Side-chain changes in an antibody Fv against a LytTR family protein

The binder covers a helical stretch of the target, together with the strands and loop beside it, where exposed tyrosine and leucine side chains lie among polar and positively charged ones. The target is a LytTR family transcriptional regulator DNA-binding domain-containing protein from a Bacteroidota bacterium. Every structure and binding effect described here is predicted by computation, not measured.

Target sequence: MAVPLTFRKNGFPYIRDGEDVLYAMAKDQNAILQFENGDQEMFGYRLNKFHQLVYLSNLFRRVHRSYLVKLCKVVNCKWLKAILANGEIIPLSRKGYKIVKKYLAMQKKQAALQDSSAS

Starting Fv: VH: QVQLQQPGAELVKPGASVKLSCKASGYTFTDAMMNWVKQRPGQGLEWIGNIIPEDGNTNYNERFKSKATLTVDTSSSTAYMQLSSLTSDDSAVYYCARQSKETTGLDYWGQGTLVTVSA VL: EIVMTQAAPSVPVTPGESVSISCRSSKSLPELNGYSSLYWFLQRPGQSPQLLIYRISNRYSGVPDRFSGSGSGTAFTLRISRVEAEDVGVYYCLQDHLGTFTFGAGTKLELK

Predicted starting complex, target first:
């Protein structure tokens, strides 16, 4: 478990891996963590704190003032929005849009190279 | 080889500001966080804060929030710490230290900059 | 706020002895809704600190196997078996709690 985070439900503690987050969003003074398995957790700290904890994993990018996303789970983007592998849509800043477009272009190039070597 | 280059000394007047530099080499600058640590003569280590190089996101020790400002220049692989409103209590050695994925700790340290605040 | 206590400010030692250096946190690890870990550093006279142990018990690259770390909850220990003259210096523990680092005050290892 790379980034163990402790949560509580009905007074009972449990642990989730921060690397299993699909995206995180700011809400009031806290962050909401949306996990890949569909679960959602209140983190209890600001989005910037979650970003600090997962930065070294190199899986996430800050794509909007209020959103941090696992980049490899973005499947498309247009109109300053990212479409995620689970069908959800999140907003992108102009800088975030450039980041996602660059990533998707690199993935397309990688896929073309893999198909070429496999044939 | 990973290296963090810091100037050896800075002499400054009370009430002034100083901007300390830490030039990184031997690794991809944006793959790690940069930390700053204070050590007064003959005393222990105090963590000041860290910074994410990619977007400038910072986390400060509360005791240093009004004293220190951390920044980076990714084009030159250089981290900076500005110390403001200097007093004799700020006379110390200031280290930069890399925080990498491999250890999540402070695995490489600069040689430190001796800041002397004198009238 | 977390306070890290190294109760012994210095420990005199004869080469070949085994010693233990203690570090205690004011809060149990892990705490509610948190991540915590612990690190050990050596600062030799006139040098920058160097990492010895990361994440409680892992030796950093190049650190001799006579160094070992252990602990849980609030109490942590660095053990040095068969101390050598080059082991002289100040040992610091460092706690990481939710990305905020706190150093202990240090324990100086001195030759008798």
């Amino acid at each position: 478990m790379a980034v163990p985070l402790t949560f509580r439900k009905n007074g009972f503690p449990y642990i989730r891996d921060g690397e299993d987050v699909l995206y995180a969003m700011a809400k009031d003074q806290n962050a909401i963590l949306q996990f890949e398995n569909g679960d959602q957790e209140m983190f209890g700290y600001r989005l910037n704190k979650f970003h600090q904890l997962v930065y070294l994993s190199n899986l996430f990018r800050r794509v909007h003032r209020s959103y941090l996303v696992k980049l490899c789970k973005v499947v498309n983007c247009k109109w300053l929005k990212a479409i995620l592998a689970n069908g959800e849509i999140i907003p992108l800043s102009r800088k975030g849009y450039k980041i996602v477009k660059k990533y998707l272009a690199m993935q397309k190039k990688q896929a073309a190279l893999q198909d070429s070597s496999a044939s | 080889q990973v290296q963090l280059q810091q100037p050896g000394a800075e002499l400054v007047k009370p009430g002034a500001s100083v901007k300390l530099s830490c030039k990184a080499s031997g690794y991809t600058f944006t793959d790690a966080m940069m930390n700053w640590v204070k050590q007064r003569p003959g005393q222990g280590l105090e963590w000041i804060g860290n910074i994410i190089p990619e977007d400038g996101n910072t986390n400060y020790n509360e005791r240093f929030k009004s004293k220190a400002t951390l920044t980076v220049d990714t084009s030159s692989s250089t981290a900076y710490m500005q110390l403001s409103s200097l007093t004799s209590d700020d006379s110390a050695v200031y280290y930069c230290a890399r925080q990498s994925k491999e250890t999540t700790g402070l695995d490489y340290w600069g040689q430190g900059t001796l800041v002397t605040v004198s009238a | 706020e977390i306070v890290m206590t190294q109760a012994a400010p210095s420990v005199p030692v004869t080469p070949g002895e085994s010693v233990s250096i203690s570090c205690r946190s004011s809060k149990s690890l892990p705490e509610l809704n948190g991540y915590s870990s612990l690190y050990w550093f050596l600062q030799r006279p006139g040098q920058s600190p160097q990492l010895l142990i990361y994440r409680i018990s892992n030796r950093y690259s190049g650190v001799p196997d006579r160094f070992s770390g252990s602990g849980s909850g609030t109490a942590f220990t660095l053990r040095i078996s068969r101390v050598e003259a080059e082991d002289v210096g100040v040992y610091y523990c460092l706690q990481d709690h939710l990305g905020t680092f706190t150093f202990g005050a240090g324990t100086k290892l001195e030759l008798k």

Numbering is sequential along each chain. Binder residues are marked VH or VL, and unmarked residues belong to the target. Each trial modifies the reference, meaning the best design so far.

The first trial is VH I52→L / VL N33→S. VH I52, in CDR-H2, rests against H51, Q52 and Y55, while VL N33, in CDR-L1, only grazes T6. The pair is predicted to improve binding and becomes the reference. Both new residues keep the same partners, but VH E54 gains a backbone hydrogen bond to Y55, and VH N57 gains a hydrogen bond to Q52. CDR-H2 may settle better around leucine, though neither change is tested alone.

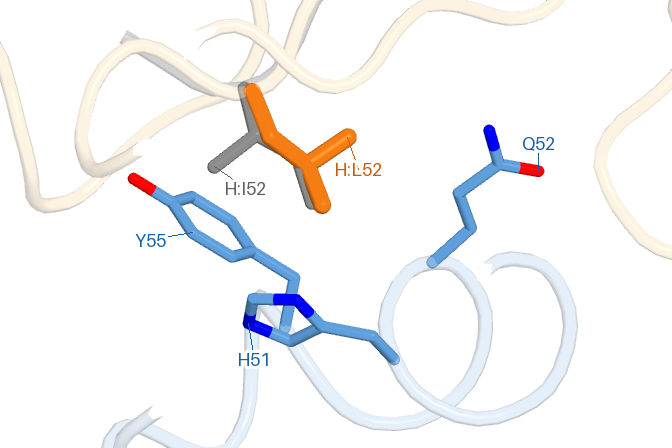
VH I52→L beside H51, Q52 and Y55, with the old side chain gray, the new one orange and target residues blue. In every panel, a dashed line is a polar contact in that particular model; only those that persist from model to model count as bonds in the text.

Next comes VH S100→Y / VL L32→I. VH S100, in CDR-H3, lightly touches L56, and VL L32, in CDR-L1, just reaches T6. The variant is far inferior by the score. It has no reliable placement on the target, so contacts cannot explain the result, although tyrosine may be too bulky here.

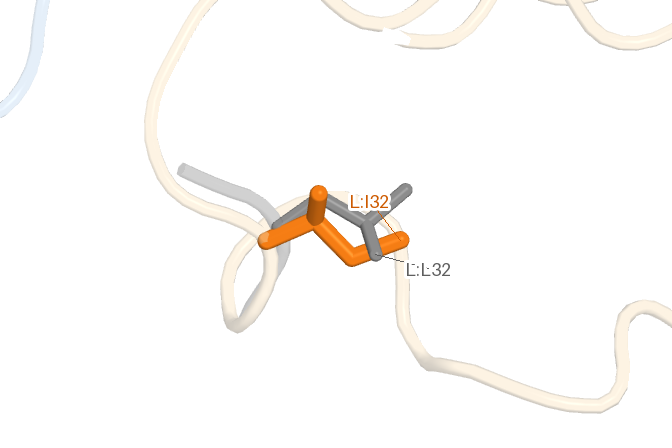
VL L32→I, overlaid on the reference pose, with no target residue near enough to draw.

In VH N57→Y / VL T100→I, the CDR-H2 asparagine being replaced lies against N48 and hydrogen-bonds to its backbone and to Q52. VL T100, in CDR-L3, brushes K49. These changes are expected to hurt greatly, and no dependable complex emerges. Losing the asparagine's hydrogen bonds plausibly contributes.

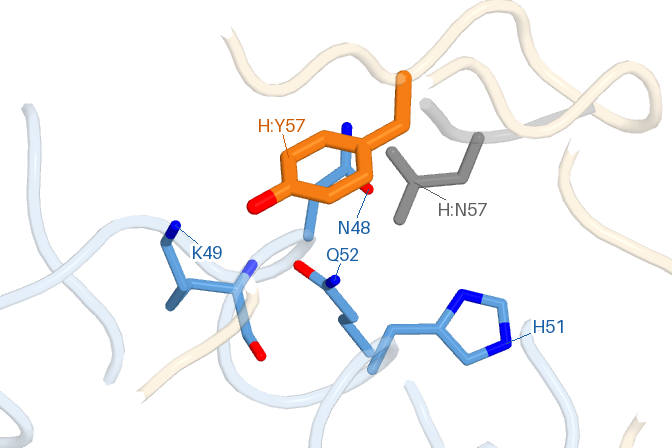
VH N57→Y with target residues N48, K49, H51 and Q52.

The fourth trial makes VH E54→Y / VH Q99→D. VH E54, in CDR-H2, forms a salt bridge with R61 and meets Y55 through packing and a backbone hydrogen bond. VH Q99, in CDR-H3, leans on L56. The variant is predicted to bind much more weakly. Its pose is uncertain, but tyrosine cannot keep the salt bridge, and aspartate would probably put a charge beside nonpolar L56.

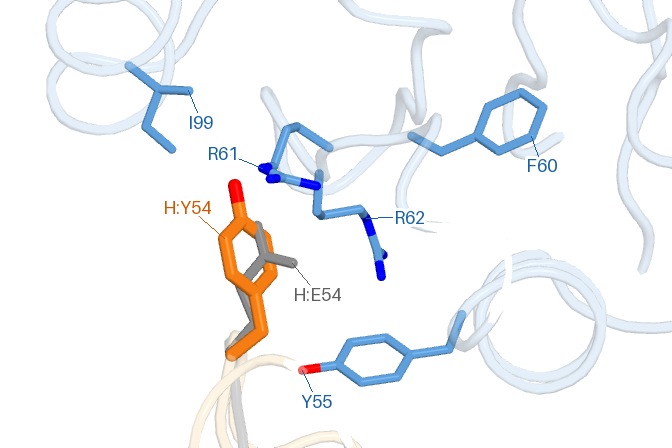
VH E54→Y, overlaid on the reference pose, near Y55, F60, R61 and R62.

VH N59→S / VL L98→Y alters both chains. VH N59, in CDR-H2, sits against Q52, while VL L98, in CDR-L3, contacts Y45 and hydrogen-bonds through its backbone to K49. This design is superior by the score, and both changes are carried forward. VL Y98 retains the leucine's contacts, reaches L53 and hydrogen-bonds to the backbone of T6. VH S59 only skims K49 and Q52, and Q52 trades its hydrogen bond with VH N57 for one with VH N50. Tyrosine seems suited to a nonpolar patch with a backbone group at its rim, but the rearrangement around the smaller serine could also matter.

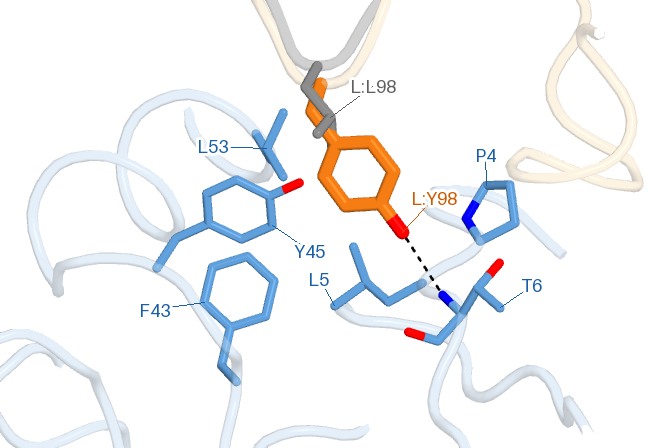
VL L98→Y among P4, L5, T6, F43, Y45 and L53.

From this reference, VH L52→V / VH K101→L shortens the residue touching H51, Q52 and Y55 and replaces a CDR-H3 lysine lying against L56. The combination is predicted to impair binding severely, and its contacts cannot be assigned with confidence. Valine may leave a gap against the helix, or branched leucine may fit less well than flexible lysine.

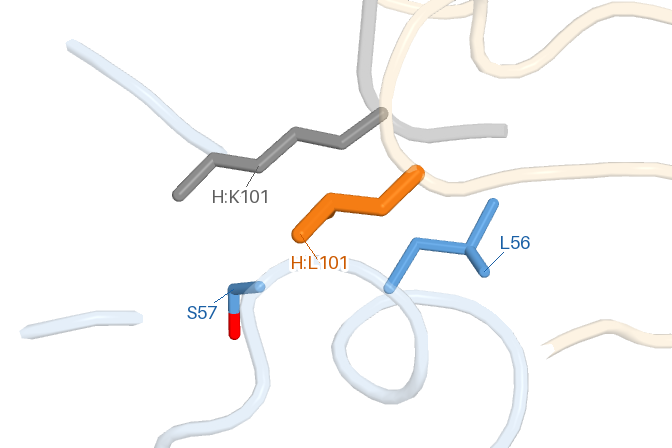
VH K101→L beside L56 and S57.

VH T30→I / VH A32→W falls within CDR-H1. The backbone of VH T30 hydrogen-bonds to Y55, and VH A32 makes glancing contact with Y55 and L56. By the score, the result is far inferior. VH I30 keeps the backbone bond and VH W32 presses against L56, so the contacts offer no explanation. The large ring might strain the loop.

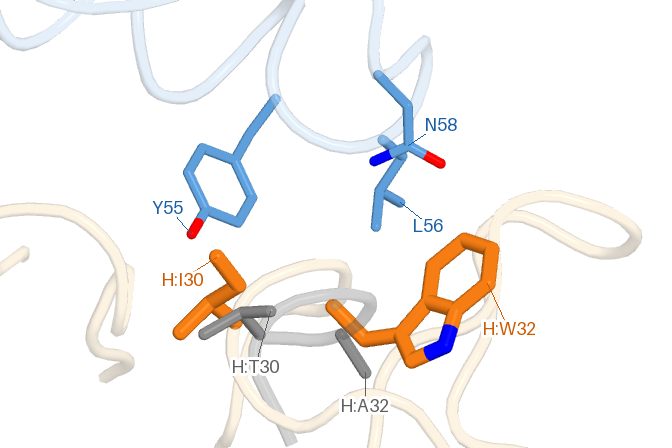
VH T30→I / VH A32→W with Y55, L56 and N58.

The eighth trial is VH S100→N / VL Y98→Q. VH S100 is at the fringe of L56, whereas VL Y98 contacts Y45 and L53, bonds to the T6 backbone and uses its own backbone to bond to K49. Binding is predicted to be weaker. VL Q98 keeps only the K49 bond, VH N100 remains marginal, and VH E54 gains a hydrogen bond to the backbone of R62. The lost tyrosine contacts are the likeliest cause.

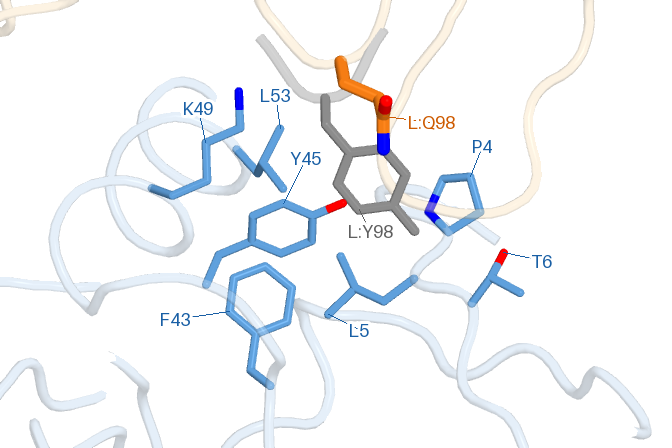
VL Y98→Q with nearby target residues, including T6, Y45, K49 and L53.

VH D55→I / VH N57→F makes two CDR-H2 positions hydrophobic. VH D55 hydrogen-bonds to H51, and VH N57 lies against N48, bonding to both its side chain and its backbone. The pair is expected to hurt badly. The new residues touch H51 and N48 respectively, without those bonds, and VL Y98 loses its bond to T6. VH S59 gains a hydrogen bond to Q52, and VH T104 meets L56. Nonpolar contact apparently does not replace the hydrogen bonds along this polar edge.

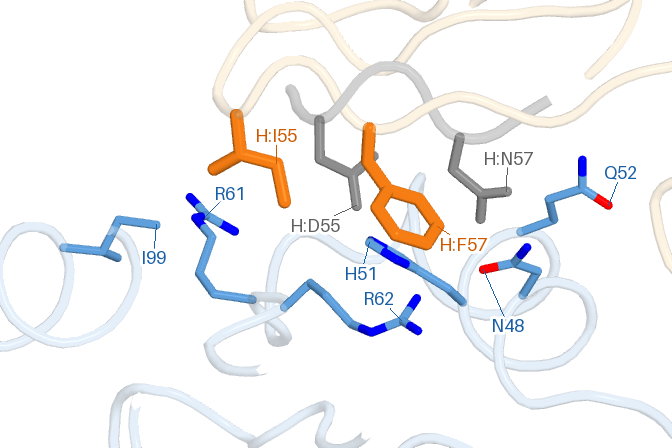
VH D55→I / VH N57→F near N48, H51, Q52, R61 and R62.

The tenth trial, VH N57→Y / VL Y98→L, replaces the hydrogen-bond partner of N48 and restores the starting residue at the position touching T6, Y45, K49 and L53. It is inferior to the reference by the score. VH Y57 rests on N48 and Q52 without hydrogen bonds, and VL L98 keeps only Y45 and K49. VH S59 and the backbone of VL G99 now bond to Q52, and VH T104 contacts L56, but these gains seem not to cover the losses. Since VH Y57 has a defined pose here, it probably does not alone account for the lack of one in the third trial.

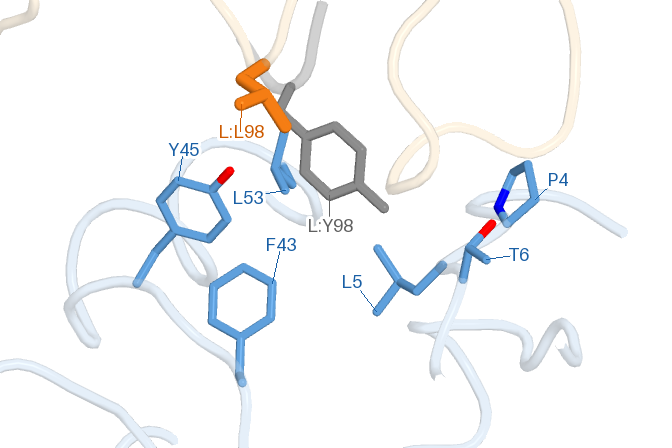
VL Y98→L among P4, L5, T6, F43, Y45 and L53.

VH A32→W / VH D55→H enlarges the alanine that grazes Y55 and L56 and exchanges the aspartate bonded to H51. Much weaker binding is predicted, with no trustworthy pose. Both positions have appeared in other large setbacks, so added bulk, loss of the aspartate, or both could be responsible.

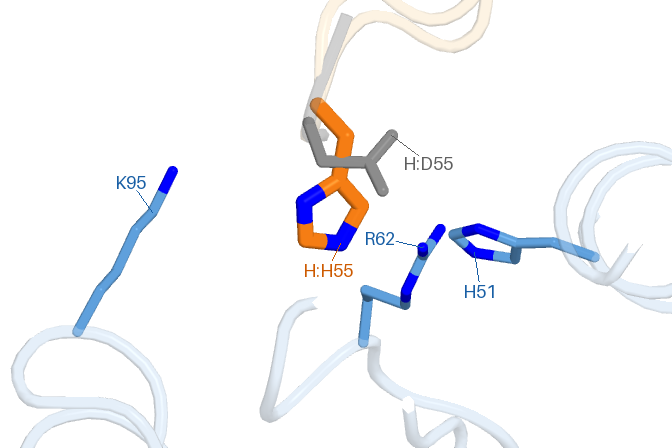
VH D55→H with H51, R62 and K95.

In VL G34→Q / VL Y98→K, the CDR-L1 glycine scarcely reaches P4, while the tyrosine engages T6, Y45, K49 and L53. The changes are predicted to impair binding. VL K98 hydrogen-bonds to Y45 and keeps the backbone bond to K49, but the ring's packing and the T6 bond disappear. VL Q34 brushes I15, and VH E54 gains a bond to the R62 backbone. Once more, the missing tyrosine is a plausible reason.

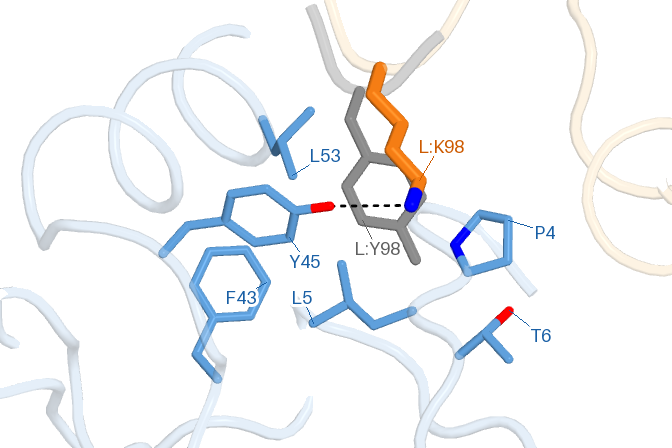
VL Y98→K facing P4, L5, T6, F43, Y45 and L53.

VH E54→S / VL G99→A shortens the glutamate that lies against Y55 and R61, with a backbone bond to the former and a salt bridge to the latter. It also adds a methyl group to a CDR-L3 glycine that skims K49 and L53. This variant is far inferior by the score and cannot be placed reliably. Loss of the salt bridge would fit both this trial and the fourth, although alanine could also disturb the loop.

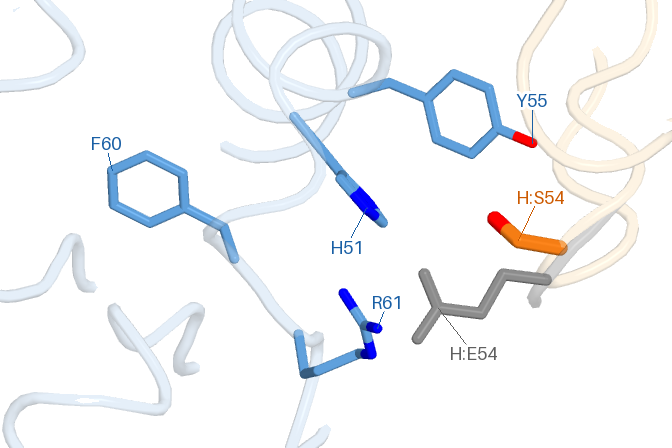
VH E54→S beside H51, Y55, F60 and R61.

VH P53→E / VH T58→H changes CDR-H2, where the proline rests on Y55 and the threonine just reaches Q52. Together they are expected to hurt substantially. No credible pose is available to explain this, but proline may both cover Y55 and hold the loop in shape.

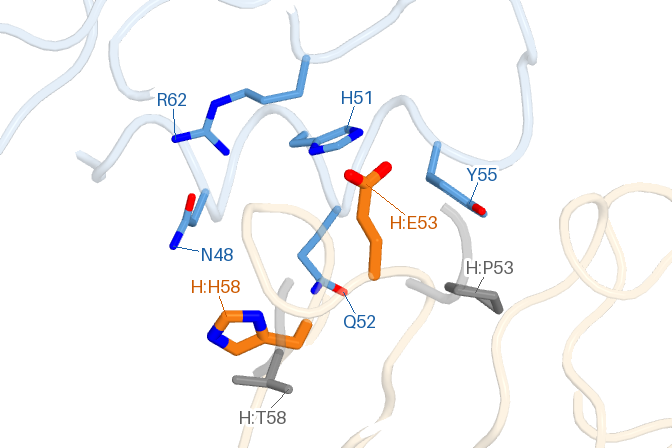
VH P53→E / VH T58→H, overlaid on the reference pose, with N48, H51, Q52, Y55 and R62.

The best design overall comes from the fifth trial and carries VH I52→L / VH N59→S / VL N33→S / VL L98→Y. It is far superior to the start by the score, and its interface is predicted with moderate confidence.

Final Fv: VH: QVQLQQPGAELVKPGASVKLSCKASGYTFTDAMMNWVKQRPGQGLEWIGNILPEDGNTSYNERFKSKATLTVDTSSSTAYMQLSSLTSDDSAVYYCARQSKETTGLDYWGQGTLVTVSA VL: EIVMTQAAPSVPVTPGESVSISCRSSKSLPELSGYSSLYWFLQRPGQSPQLLIYRISNRYSGVPDRFSGSGSGTAFTLRISRVEAEDVGVYYCLQDHYGTFTFGAGTKLELK

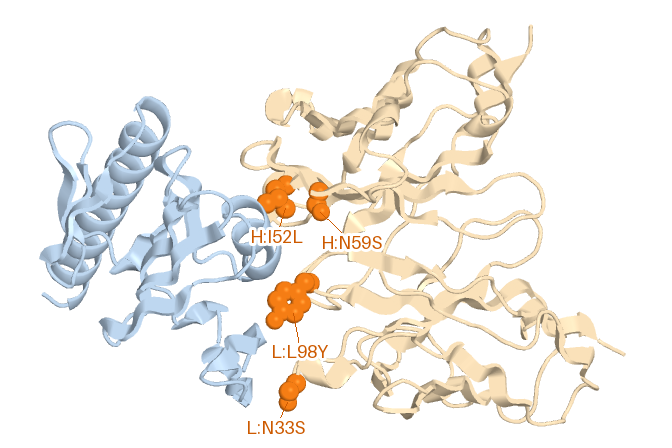
The final complex, with the target pale blue, the binder pale orange and side chains that differ from the start as orange spheres.

The predictions favor a binder whose CDR-H2 combines nonpolar packing with specific polar partners. VH L52 and VH P53 cover Y55, acidic VH E54 pairs with R61, and the short polar side chains of VH N50, VH D55 and VH N57 hydrogen-bond to Q52, H51 and N48 respectively. Around them, the VH T30 backbone bonds to Y55, the long side chains of VH M33 and VH K101 cover L56, and VL Y35 rests on P4. At VL 98, the favored design has tyrosine, which spans Y45 and L53 and reaches the T6 backbone. Serine is compatible with both VH 59 and VL 33.

The predictions disfavor designs that remove the VH E54 charge or the VH P53 ring, put hydrophobic or aromatic residues at VH 55 or VH 57, place tryptophan at VH 32, alter the CDR-H3 residues beside L56, or give up VL Y98. Because every trial pairs two changes, each single-position preference remains an inference.